# Mutating a minibinder against a sigma-70 family factor

The target was a sigma-70 family RNA polymerase sigma factor from Chloroflexota, possibly a single domain of it. The site covered its N-terminal loop and several helices, where hydrophobic patches lay beside charged side chains.

Target sequence: MMIVITLPDISTEDRLLTQARAGDQIAIMEIYESYFSPVYQYLRMRVESRQEAEDIAGDVFLKFIEAVKGRNAPRHSLRGWLFKVARTELSKHYGKSKQFTTTTLDEWLPASGNTEPEVMFLRTLHTERARHALRMLAEEQQEVLILRFGQALSLQETADIMGKSVSAVKSLQFRAVNTLRKILGEMQEGLADG

Starting binder, 79 residues: MKISPNELVKAVIKESKSKKMDEVELVLLYMVAQILGADEELLEEAKKIRKENFKKEQEELKKSKLSKPFKKFKKKLFS

All structures and effects on binding were computed with a model, and none was measured. Each design was made from the template, the best binder up to that point, and compared with it.

## The binder's loops and the start of helix 2

The first design carried M1V, at a loop residue that made a backbone hydrogen bond to target R129. Computed binding stayed level, and the template was kept. V1 only grazed target R129 and Q188, suggesting that the hydrogen bond had contributed little.

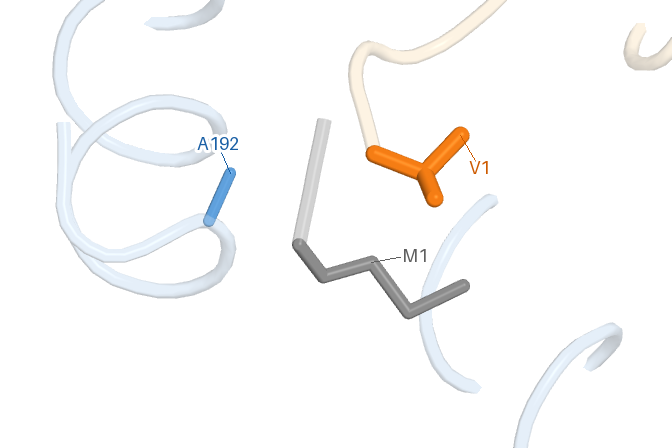
M1V near target A192, with the old side chain in gray, the new one in orange and the target in blue. The close-ups each come from a single predicted structure, whose polar contacts are dashed; the description keeps to bonds found in a majority of the models.

D22N changed a loop aspartate that formed salt bridges with target R44 and R50. Computed binding went up, and this design became the template. N22 hydrogen-bonded to target Q41, including its backbone, and lay against Q41 and M45. The binder shifted, bringing helix 1 against target H126, T127 and A130 through its E7 and L8. An amide can both donate and accept hydrogen bonds, which may have favored this placement over the one held by the arginines.

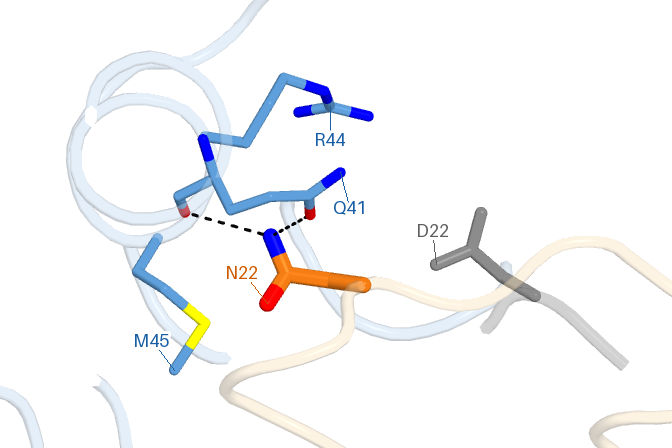
D22N with target Q41, R44 and M45.

## The helical faces and the start of helix 4

In E25Q+F70L, the helix 2 glutamate had touched target M45 and paired with R131, while the helix 4 phenylalanine had rested on target M29 and Y32. The pair was predicted to impair binding severely. Q25 met target W108 and T127 without the salt bridge, L70 kept only target Y32, and helix 1 lost its recent contacts. Loss of either the charge or the ring could have been responsible.

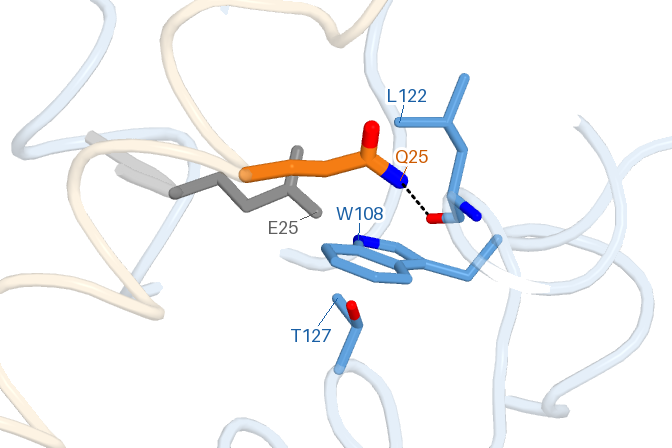
E25Q with target W108, L122 and T127.

F54N+P69K replaced a helix 3 residue lying on target T6 and a helix 4 proline lying on target F36 and E54. Computed binding fell sharply. N54 only brushed the target's N-terminal loop, and K69 formed a salt bridge with target D55 in a shifted pose. The new charge pair apparently could not offset the lost packing, though the two mutations were not separated here.

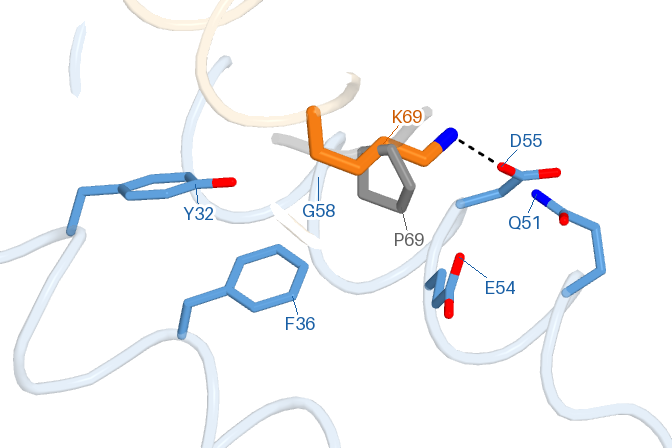
P69K with target F36, E54 and D55.

A11Q+P69L changed the same proline along with a helix 1 alanine that skimmed target R123 and T127. Computed binding went down. L69 retained target F36 and E54, and Q11 hardly reached target R123. These local contacts explained little, but the pose moved and binder E7 and L8 again lost packing.

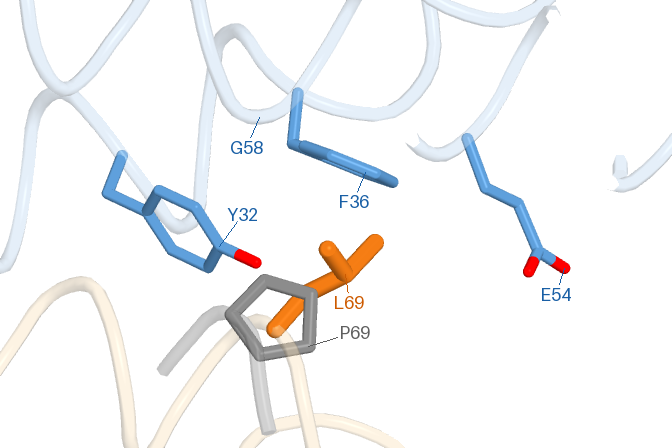
P69L with target Y32, F36 and E54.

V24A+A46E combined a helix 2 valine, nestled among target Q41, M45, I146 and G150, with a helix 3 alanine that had no stable contact. The model predicted a large loss of binding. A24 touched target R44 and M45, while E46 stayed clear of the target. As the pose shifted, binder N22 lost its bond to the backbone of target Q41. Either reduced packing or an indirect effect of the new charge might have caused the loss.

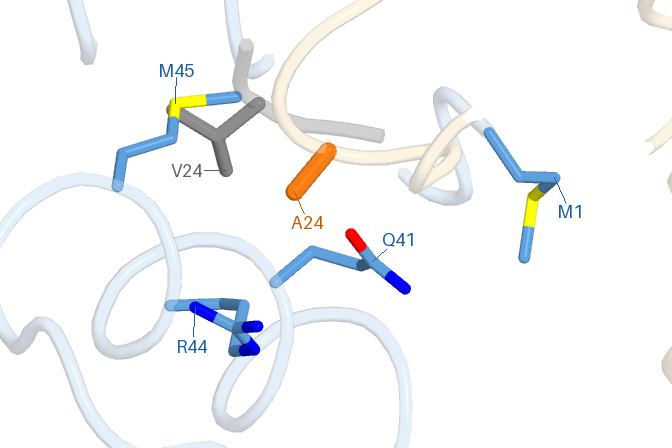
V24A with target Q41, R44 and M45.

P69K was then made alone, removing the proline from target F36 and E54. Computed binding dropped steeply. K69 lay against target E54 and paired with D55, but the binder moved and its E15 lost a salt bridge to target R131. On this template, the compact, rigid proline may have helped hold the overall pose.

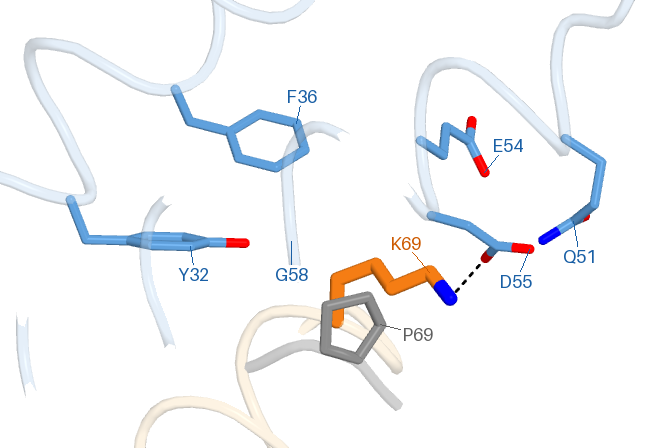
P69K with target Y32, F36, E54 and D55.

A11H+M21E altered two marginal contacts, the alanine near target R123 and T127 and a loop methionine near target R131. It was predicted to impair binding, so the template still carried only D22N. H11 settled against target R123 and T127, and E21 scarcely reached target R50. Binder N22 lost its contacts with target M45 and the Q41 backbone, which perhaps outweighed the added packing.

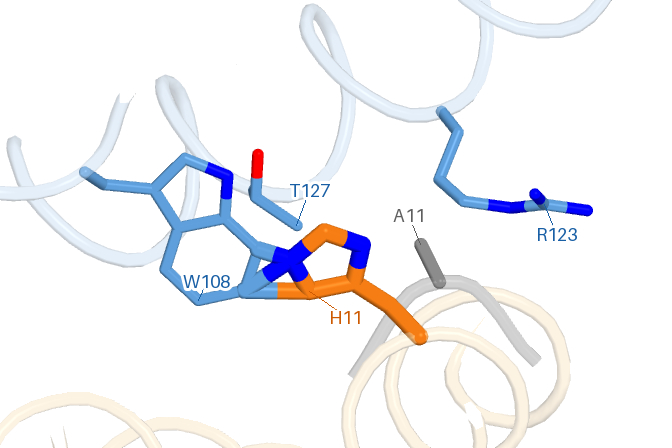
A11H with target W108, R123 and T127.

## Helix 2, the binder's N-terminal loop and the edge of helix 4

E23P+M31F changed two helix 2 residues: E23 made a backbone hydrogen bond to target Q41, and M31 sat on target L145 and F149. Computed binding rose, and both mutations joined D22N in the template. P23 rested on target Q41, while F31 kept the methionine's partners and added target V177. Binder I35 and L36 also gained contacts with target R181. Proline often suits a helix's first turn, and the aromatic ring may have filled the hydrophobic patch better, but neither was tested alone.

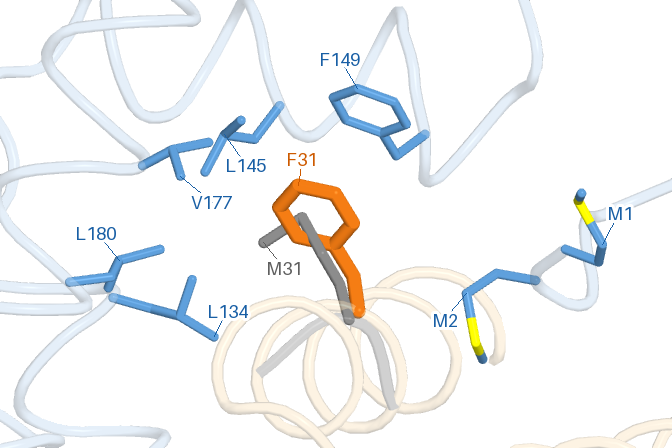
M31F with target L134, L145, F149, V177 and L180.

I3K replaced a binder loop residue that lay against target H126, R129 and L184. Computed binding went far down. K3 made no lasting contact with the target. The isoleucine probably anchored the loop, whereas a positive charge would be poorly suited to a spot between a leucine and an arginine.

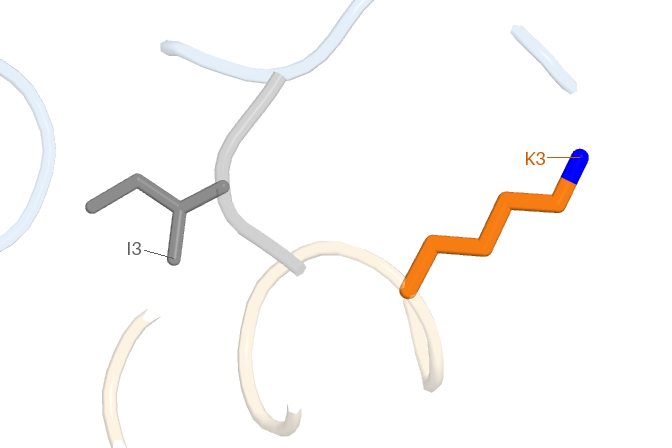
I3K, with no target residue near enough to be drawn.

V32I+P69K paired a helix 2 valine touching target L134 with the proline on target F36 and E54. Predicted binding was essentially unchanged, and the template stayed. I32 reached target A130 and L180 as well as L134, and K69 again paired with target D55. The larger hydrophobic side chain may have offset the lysine's cost, or the newer template may simply have tolerated lysine better.

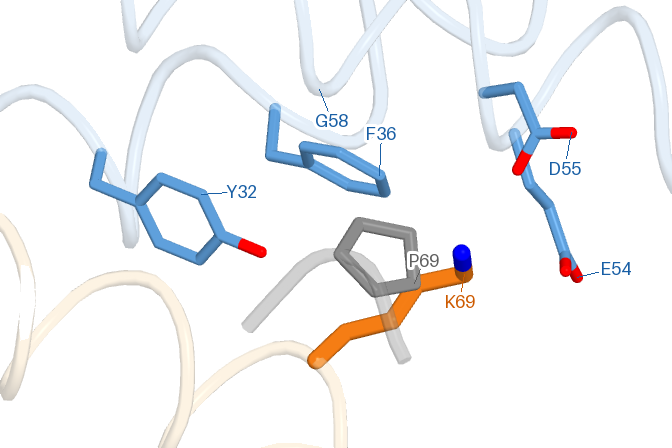
P69K with target F36, E54, D55 and G58.

## Helix 3 and its neighbors

In K20E+L61I, the loop lysine had no regular partner, and the helix 3 leucine lightly touched target F36 and S37. Computed binding held steady, and neither mutation was kept. E20 remained free and I61 just grazed target S37, consistent with both positions being peripheral.

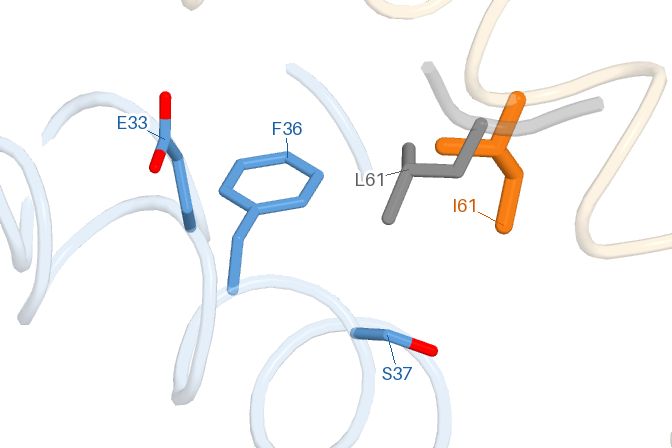
L61I with target E33, F36 and S37.

V24A alone shortened the valine that now contacted target Q41, M45 and G150. The model predicted no real change in binding, and valine was retained. A24 kept only target M45, so the other contacts seemed dispensable here. This cast suspicion on A46E in the earlier pair, although the template had changed in between.

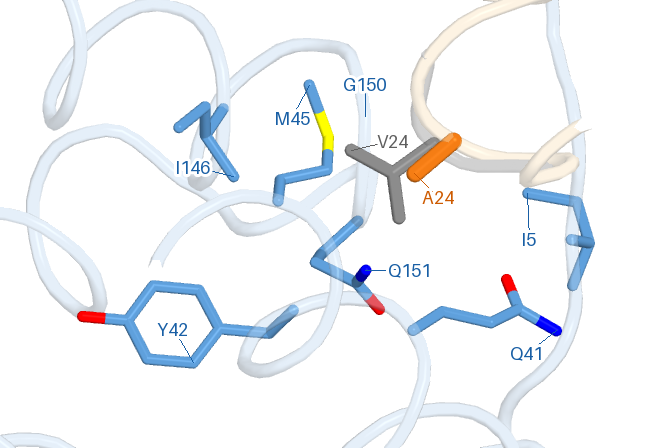
V24A with target Q41, M45, I146 and G150.

K47V replaced a helix 3 lysine resting on target I3. Computed binding neither rose nor fell appreciably, leaving the template in place. V47 touched the same isoleucine, suggesting that this contact used the lysine's hydrocarbon portion and did not need its charge.

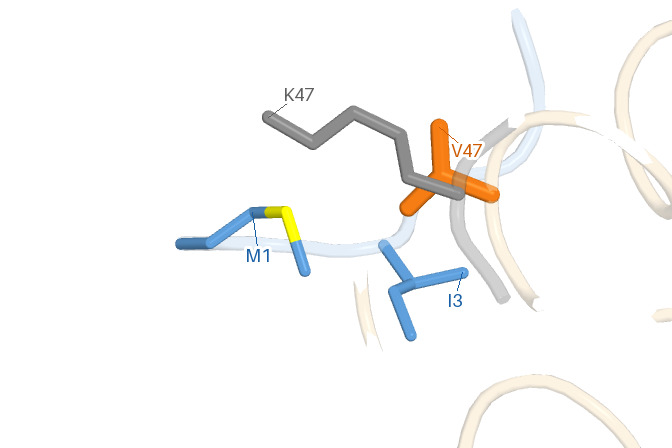
K47V with target M1 and I3.

L61I by itself changed the leucine at the fringe of target F36 and S37. It left computed binding about where it was and was not adopted. I61 sat more closely on target S37, while binder K74 lost target M29. These changes were probably minor or cancelled out.

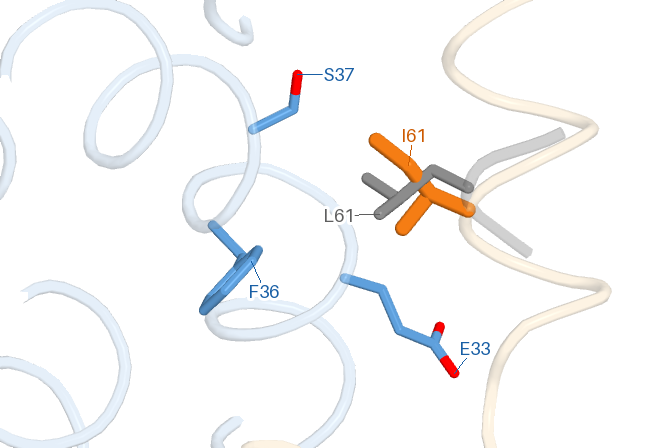
L61I beside target E33, F36 and S37.

A46I+F70I mutated the helix 3 alanine, still without a partner, and the phenylalanine on target M29 and Y32. Predicted binding was similar to the template's, and the pair was set aside. I46 brushed target I3. I70 lost target M29 but kept its packing and backbone hydrogen bond with target Y32, so an aromatic ring did not appear essential in this setting.

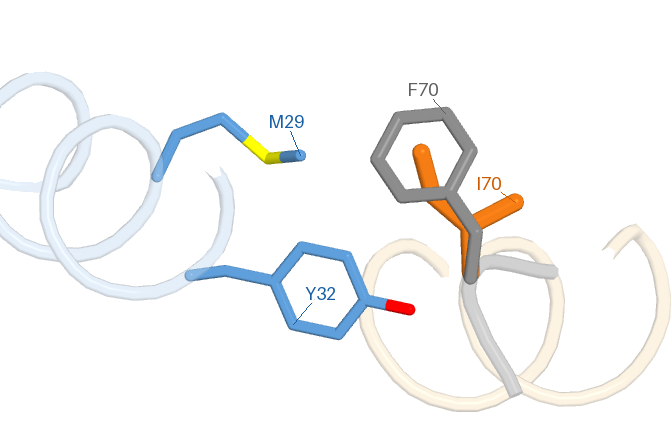
F70I with target M29 and Y32.

## The whole interface

The best design was D22N+E23P+M31F. Its computed binding was far above that of the starting binder, and its interface was predicted with confidence.

Final sequence: MKISPNELVKAVIKESKSKKMNPVELVLLYFVAQILGADEELLEEAKKIRKENFKKEQEELKKSKLSKPFKKFKKKLFS

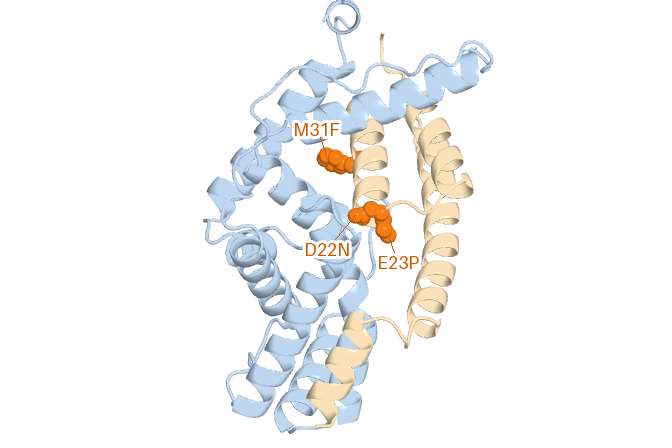
The final complex, with the target in pale blue, the binder in pale orange and the side chains changed by D22N+E23P+M31F as orange spheres.

The predictions favored a hydrophobic face on binder helix 2, with L28, F31, V32, I35 and L36 covering the target patch around L134, L145, F149, V177, L180 and L184. Just before that helix, neutral N22 was preferred to aspartate beside target Q41 and M45, the only gain traced to a single mutation. Binder P23 and F31 were favored as a pair.

The predictions also favored a hydrophobic residue at binder position 3, against target H126, R129 and L184. In the best model, binder L8 lay on target H126, T127 and A130, and acidic binder E15 and E25 paired with target R131. Helix 4 covered a second patch, around target M29, Y32 and F36, with nonpolar P69, F70, F73 and L77, flanked by salt bridges from binder K68 and K76 to target D55 and E66. Many of these positions were never mutated, so their roles rested on modelled contacts alone.

Binder positions 1, 20, 47 and 61 tolerated the substitutions tried, without predicted gain. The predictions argued against lysine at position 3 and against E25Q+F70L, and gave no support to the pairs that enlarged A11. P69K and V24A+A46E were costly on the earlier template, though K69 with I32, and A24 alone, were tolerated later. A new local contact was not enough to raise computed binding, and losses often came with a loosening of helix 1 from the target.